# Antibody variants against a Pectobacterium antitoxin

The surface covered by this antibody Fv lay across helices and loops of an MbcA/ParS/Xre antitoxin family protein from Pectobacterium. The helices offered leucines, a tryptophan and an arginine, while an adjoining loop presented a glutamate, a proline, another arginine and another tryptophan. All structures and outcomes here were computed, and none was tested experimentally.

Target sequence: MLSQVGNAAYAIEQAVALCEGDVSLAERWLSEPNRALEWKTPAEMLSSQSGIDEVLRLIKQLQHGVYR

Starting design: VH: QVELVQSGAEVKKPGESLKISCKGSGYRSNKQWIGWVRQAPGKGLEWMGEISLDDSEIEYSPSFQGQVTISADKSISTAYLQWSSLKASDTAMYYCARPFLNFSSFEYWGQGTLVTVSS VL: DIALTQPASVSGSPGQSITISCTGTSSDVGEYVGLSWYQQHPGKAPKLMIYEVNKRLSGVSNRFSGSKSGNTASLTISGLQAEDEADYYCSSIIKSVKERVFGGGTKLTVL

Numbering is sequential along each chain and follows no antibody scheme. Binder residues are marked heavy or light, and unmarked residues belong to the target.

At the start, CDR-H3 lay against L25, R28, W29, E32, P33 and W39. Heavy W33 and heavy E50 met R35, other CDR-H1 residues reached Q61, L62 and G65, and several light chain residues gathered around W39. Each design below was made from, and compared with, the reference: the best design up to that point, initially the starting one.

## 1. Heavy S104Y

Heavy S104Y, in CDR-H3, was predicted to weaken binding severely. The serine had rested against W39 and made hydrogen bonds involving backbone atoms with E32 and P33. With tyrosine, the binder could not be placed reliably, so there were no new contacts to interpret. The ring may have been too large for a position so close to the target loop. The reference was unchanged.

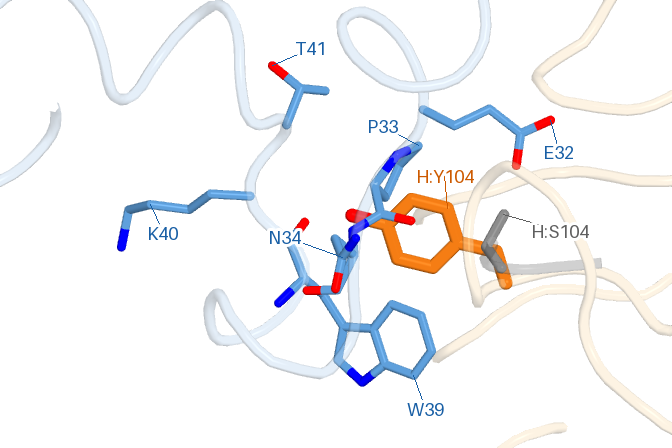
Heavy S104Y laid onto the earlier pose near E32, P33 and W39, with the old side chain gray, the new one orange and target residues blue. Only one of the repeated predictions is pictured each time, with dashes for its possible hydrogen bonds; the text counts only contacts that most of the models share.

## 2. Light K55R

The CDR-L2 edit light K55R was predicted to be neutral. Lysine had only grazed S31, and arginine did the same. Exchanging one long, positive side chain for another at the rim probably altered little that the target encountered, and the edit was not kept.

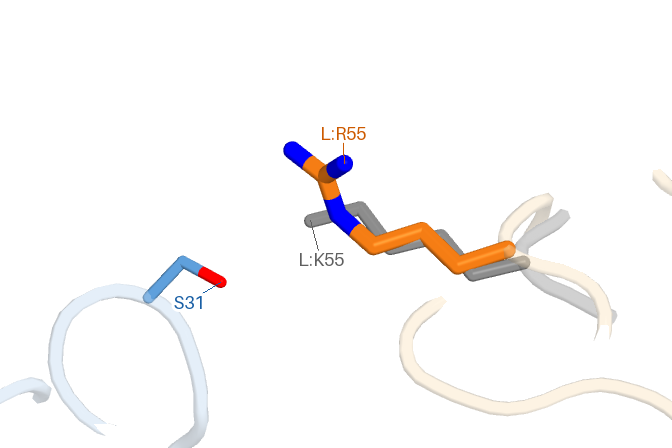
Light K55R beside target S31.

## 3. Heavy R28S

With heavy R28S in CDR-H1, the design ranked about level with the reference, which stayed in place. The arginine had brushed G65, V66 and Y67, whereas serine made no consistent contact. Losing both length and charge so cheaply suggested that those glancing contacts contributed little.

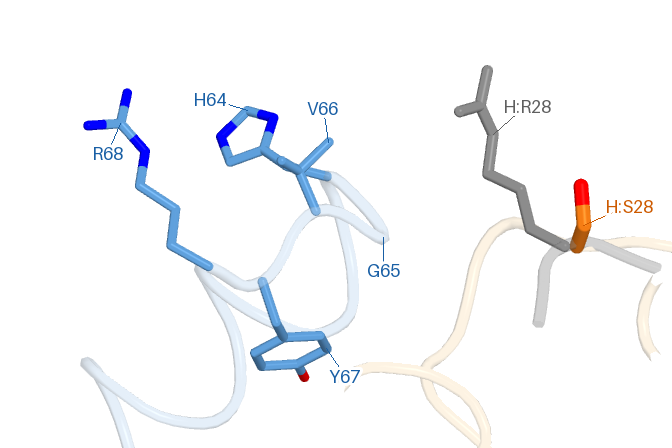
Heavy R28S with the target loop from H64 to R68.

## 4. Light E52D

Light E52D, in CDR-L2, was predicted to be harmless but brought no gain and was dropped. Glutamate had leaned on P33; aspartate, with the same charge and one carbon fewer, only skimmed S31 and P33. Close contact from this position appeared dispensable.

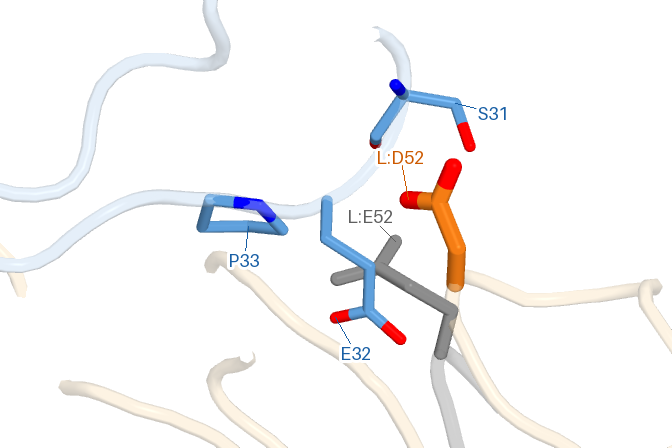
Light E52D near target S31, E32 and P33.

## 5. Heavy S104P

The modelled interface improved with heavy S104P, and this design became the reference. Proline gave up the serine's hydrogen bonds to E32 and P33 but nestled against both residues and stayed on W39. Light E52 also came near the like-charged E32, normally an unfavorable arrangement.

Proline restricts the backbone, so it may have held CDR-H3 in a shape that suited the target loop. Its compact ring could also explain why it fitted where tyrosine apparently had not.

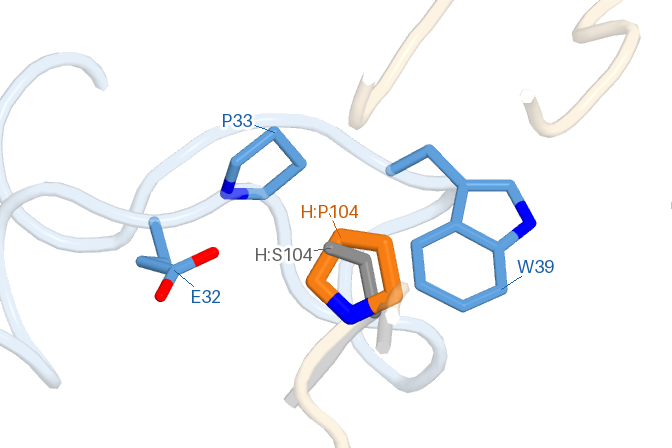
Heavy S104P with target E32, P33 and W39.

## 6. Heavy F103G

Heavy F103G, next door in CDR-H3, was predicted to strengthen binding and was carried forward. Phenylalanine had covered R28, W29 and E32, while glycine made only faint contact with P33 and W39. Its neighbors gained, however: heavy F100 now lay against R28 and W29, and heavy L101 reached L18.

Removing the ring, or freeing the backbone, probably let these hydrophobic residues settle onto the helical surface. A residue that touches the target extensively can still obstruct a better arrangement.

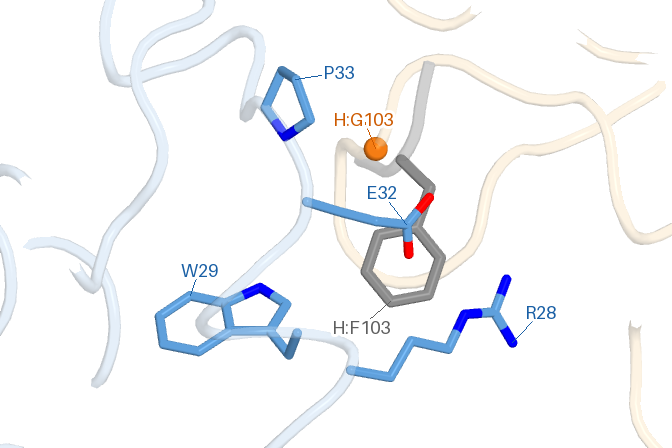
Heavy F103G alongside target R28, W29, E32 and P33.

## 7. Heavy F100Y

The design carrying heavy F100Y in CDR-H3 ranked lower and was set aside. Phenylalanine had contacted L25, R28 and W29. Tyrosine kept L25 and R28 but exchanged W29 for C19, and light V33 lost its contact with P33. A hydroxyl needs room and is costly to bury without a hydrogen bond partner, so it may have pushed the ring out of its preferred position.

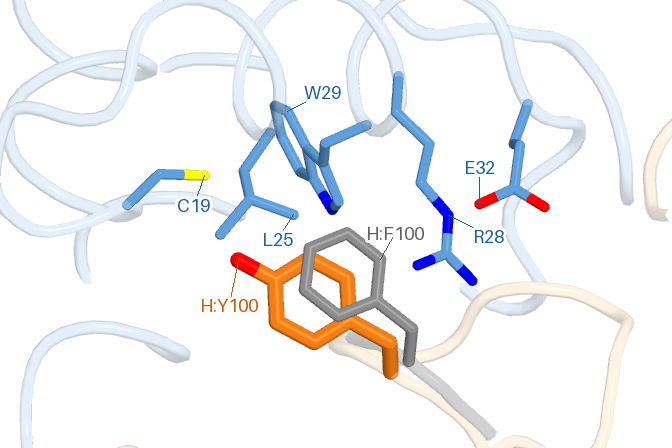
Heavy F100Y among target C19, L25, R28 and W29.

## 8. Light I93Y

In CDR-L3, light I93Y was predicted to be beneficial and joined the reference. Both side chains sat against W39, but an aromatic ring offers tryptophan a broader, flatter surface than isoleucine does. Light K95 also gained contact with W39, and heavy E59 formed a salt bridge with R35. The benefit could have come from the ring itself, from these adjustments, or from both.

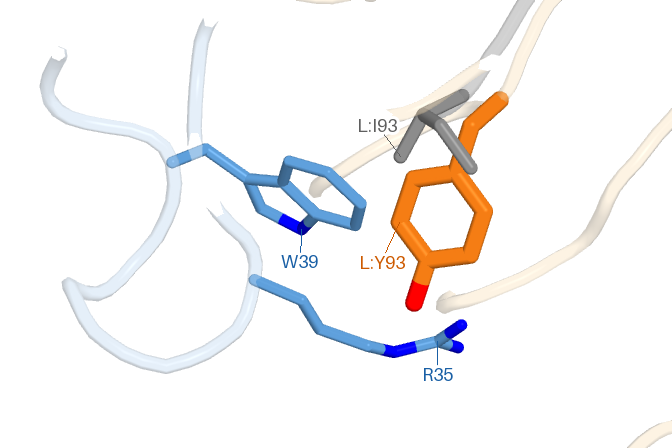
Light I93Y with target R35 and W39.

## 9. Light K95R

Light K95R, also in CDR-L3, left the ranking essentially unchanged and was not adopted. Lysine had lain along W39, whereas arginine only brushed E38 and W39. This suggested that the lysine contact was a minor part of the hold on that tryptophan.

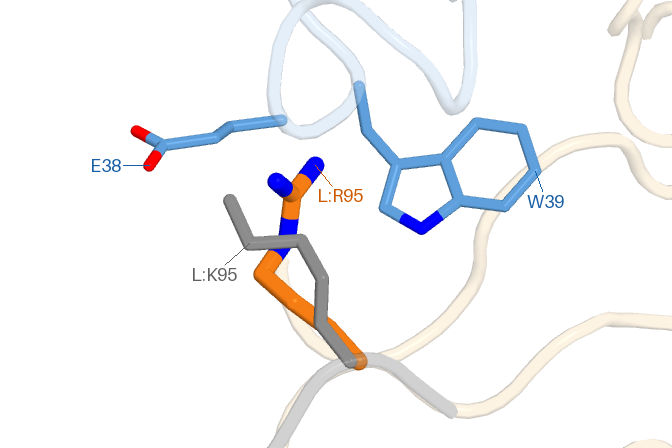
Light K95R near target E38 and W39.

## 10. Heavy F100E

The modelled interface deteriorated with heavy F100E, so the reference kept its phenylalanine. The ring's contacts with L25, R28 and W29 dwindled to slight touches on L25 and R28, and no salt bridge formed with the arginine. A new hydrogen bond from heavy S29 to the L62 backbone did not make up the difference. The site seemed to need nonpolar surface more than a complementary charge.

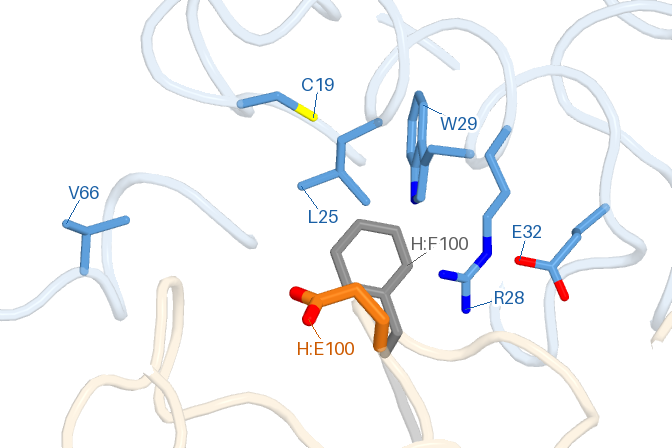
Heavy F100E with target L25, R28, W29 and their neighbors.

## 11. Heavy F100R

Heavy F100R was predicted to be strongly deleterious and was discarded. Where phenylalanine had fitted against L25, R28 and W29, arginine gave no dependable model of the complex. Positive charge beside R28, added to the loss of the hydrophobic ring, was a plausible cause. Together with tyrosine and glutamate, it pointed to a site that disfavored polar groups.

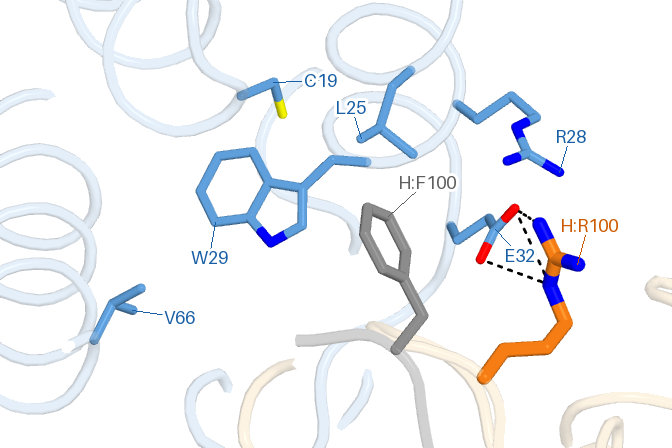
Heavy F100R shown with target L25, R28, W29 and E32.

## 12. Light Y51E

The framework edit light Y51E was predicted to be neutral, and the reference stood. Tyrosine had rested on R28 and E32. Glutamate formed a salt bridge with R28 but also sat near the negative E32, and heavy P104 lost contact with W39. The gains and losses probably cancelled, as can happen when a new charge faces neighbors of both signs.

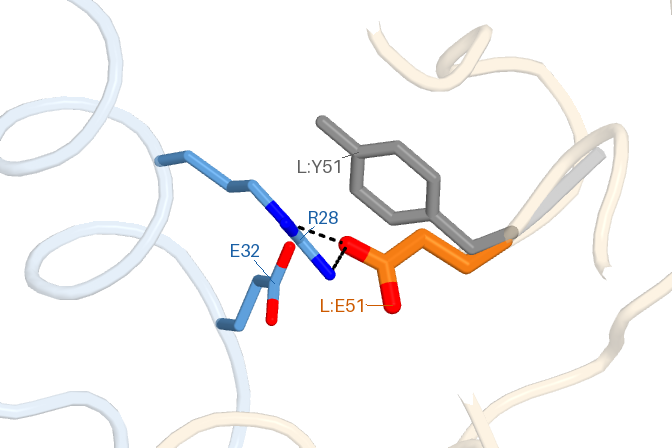
Light Y51E beside target R28 and E32.

## 13. Heavy L101Q

Heavy L101Q, in CDR-H3, ranked about the same as the reference and was not retained. Leucine had touched L18, W29 and L62, with backbone hydrogen bonds to W29 and N34. Glutamine preserved those bonds and the W29 contact but lost both leucines, while heavy P104 came away from E32.

Elsewhere, heavy Y27 gained a backbone-to-backbone hydrogen bond with R68, and heavy R28 met Q63 and hydrogen-bonded to the G65 backbone. These additions may have offset the lost hydrophobic contact.

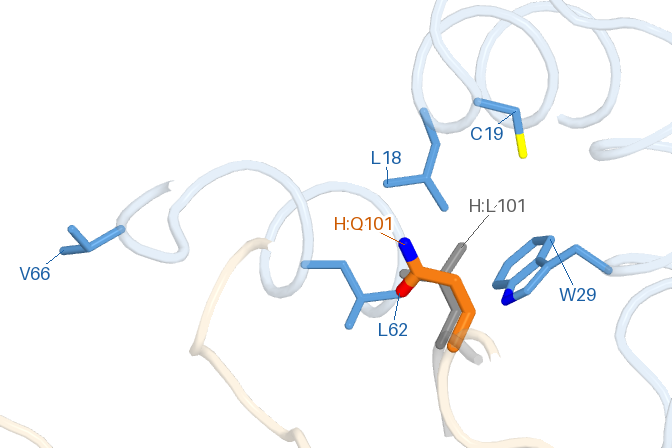
Heavy L101Q among target L18, W29 and L62.

## 14. Heavy L101V

Predicted binding was little altered by heavy L101V, and leucine stayed in the reference. The shorter valine kept the W29 and L62 contacts and the backbone bond to W29, but lost L18 and the bond to N34. Heavy N102 picked up contact and a hydrogen bond with N34, while packing loosened between heavy K31 and Q61 and between heavy E50 and R35. Leucine, glutamine and valine all engaged W29, perhaps the main job of this position.

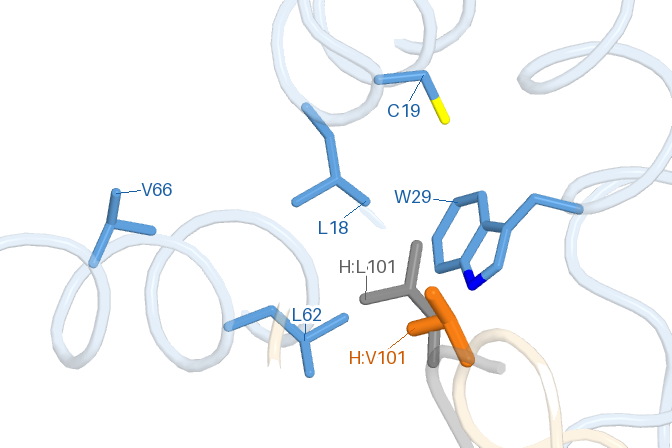
Heavy L101V with target L18, W29 and L62.

## 15. Heavy K31I

The CDR-H1 edit heavy K31I was predicted to be neither helpful nor harmful and was left out. Lysine had lain against Q61, and isoleucine met L62 and G65 instead. One modest contact apparently substituted for another, with no clear preference for a charged or a hydrophobic side chain.

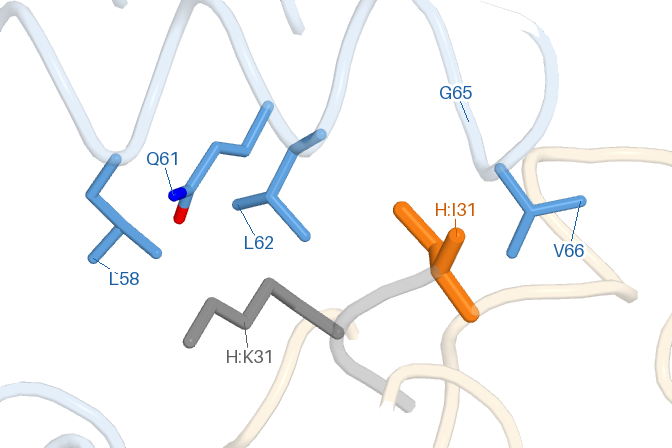
Heavy K31I near target Q61, L62 and G65.

## 16. Heavy W33Y

Heavy W33Y, in CDR-H1, was predicted to weaken binding, leaving the reference as it was. Tryptophan had pressed against R35, and tyrosine touched both R35 and W39, so the contacts alone did not explain the decline. The larger indole may have been a better partner for arginine, whose flat, positive group favors electron-rich rings.

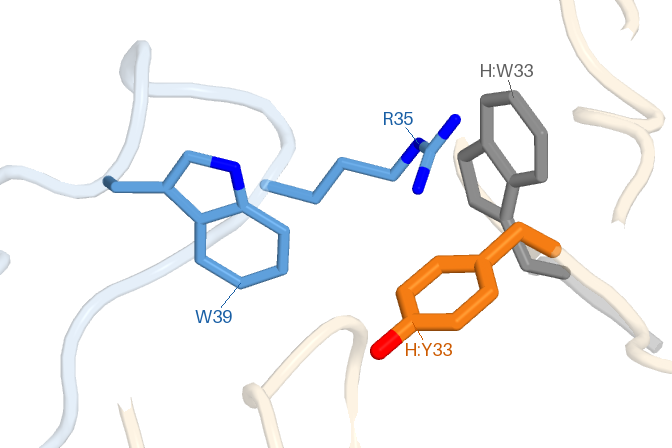
Heavy W33Y beside target R35 and W39.

## 17. Heavy N30H

The modelled interface held steady with heavy N30H in CDR-H1, and the edit was not taken up. A faint contact with Q61 gave way to a faint one with H64. Heavy Y27 gained a hydrogen bond to the L18 backbone and heavy R28 reached Q63, but rearrangements along this edge seemed to count for little.

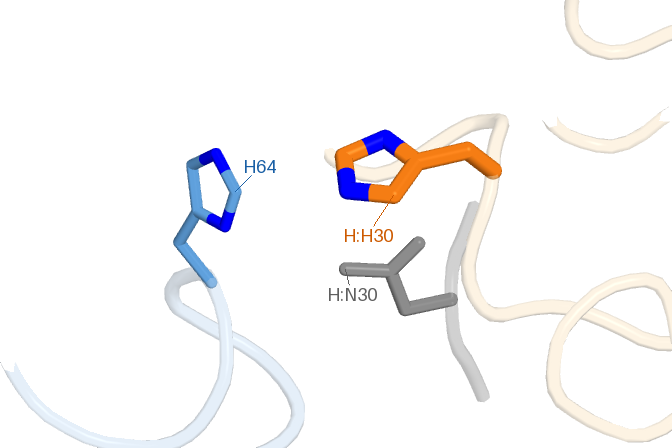
Heavy N30H near target H64, with the old binder laid onto the new pose.

## 18. Light Y93F

Light Y93F, in CDR-L3, was predicted to be harmless without displacing the reference. Phenylalanine kept the tyrosine's contact with W39 and added R35. Light E52 came against E32, and the salt bridge from heavy E59 to R35 disappeared. The aromatic ring therefore seemed more important than either the hydroxyl or that bridge, although the new contacts may have compensated.

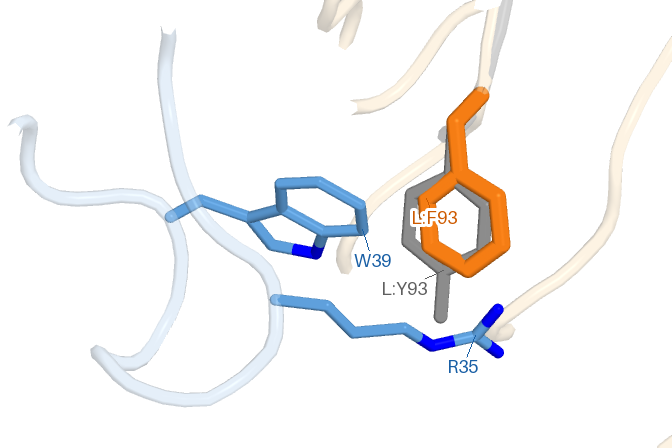
Light Y93F with target R35 and W39.

## The final design

The best design overall was design 8, which combined heavy F103G + heavy S104P + light I93Y. It ranked far higher than the start, and its interface was predicted with moderate confidence.

Final sequence: VH: QVELVQSGAEVKKPGESLKISCKGSGYRSNKQWIGWVRQAPGKGLEWMGEISLDDSEIEYSPSFQGQVTISADKSISTAYLQWSSLKASDTAMYYCARPFLNGPSFEYWGQGTLVTVSS VL: DIALTQPASVSGSPGQSITISCTGTSSDVGEYVGLSWYQQHPGKAPKLMIYEVNKRLSGVSNRFSGSKSGNTASLTISGLQAEDEADYYCSSYIKSVKERVFGGGTKLTVL

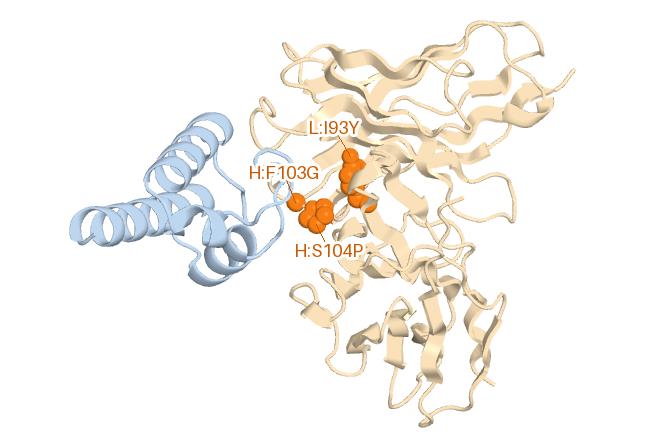
The whole final complex, with the target pale blue, the binder pale orange and side chains that differ from the start as orange spheres.

## What this target wants from a binder

On the helical surface, the predictions favored a nonpolar ring at heavy 100, set against L25, R28 and W29. Heavy 101 accepted leucine, valine or glutamine, each keeping its contact and backbone bond with W29. Glycine at heavy 103 and proline at heavy 104 were preferred, probably because they let CDR-H3 fit closely.

On the target loop, the predictions favored aromatic partners: tryptophan at heavy 33 for R35, and tyrosine or phenylalanine at light 93 for W39. Salt bridges from heavy E50 and heavy E59 to R35, and from heavy E107 to R28, accompanied these contacts, although those glutamates were never edited.

The changes to avoid were a hydroxyl or a charge at heavy 100, a bulky ring at heavy 104, and the smaller tyrosine at heavy 33. The substitutions tried at heavy 28, 30 and 31 and light 51, 52, 55 and 95 made little difference to predicted binding.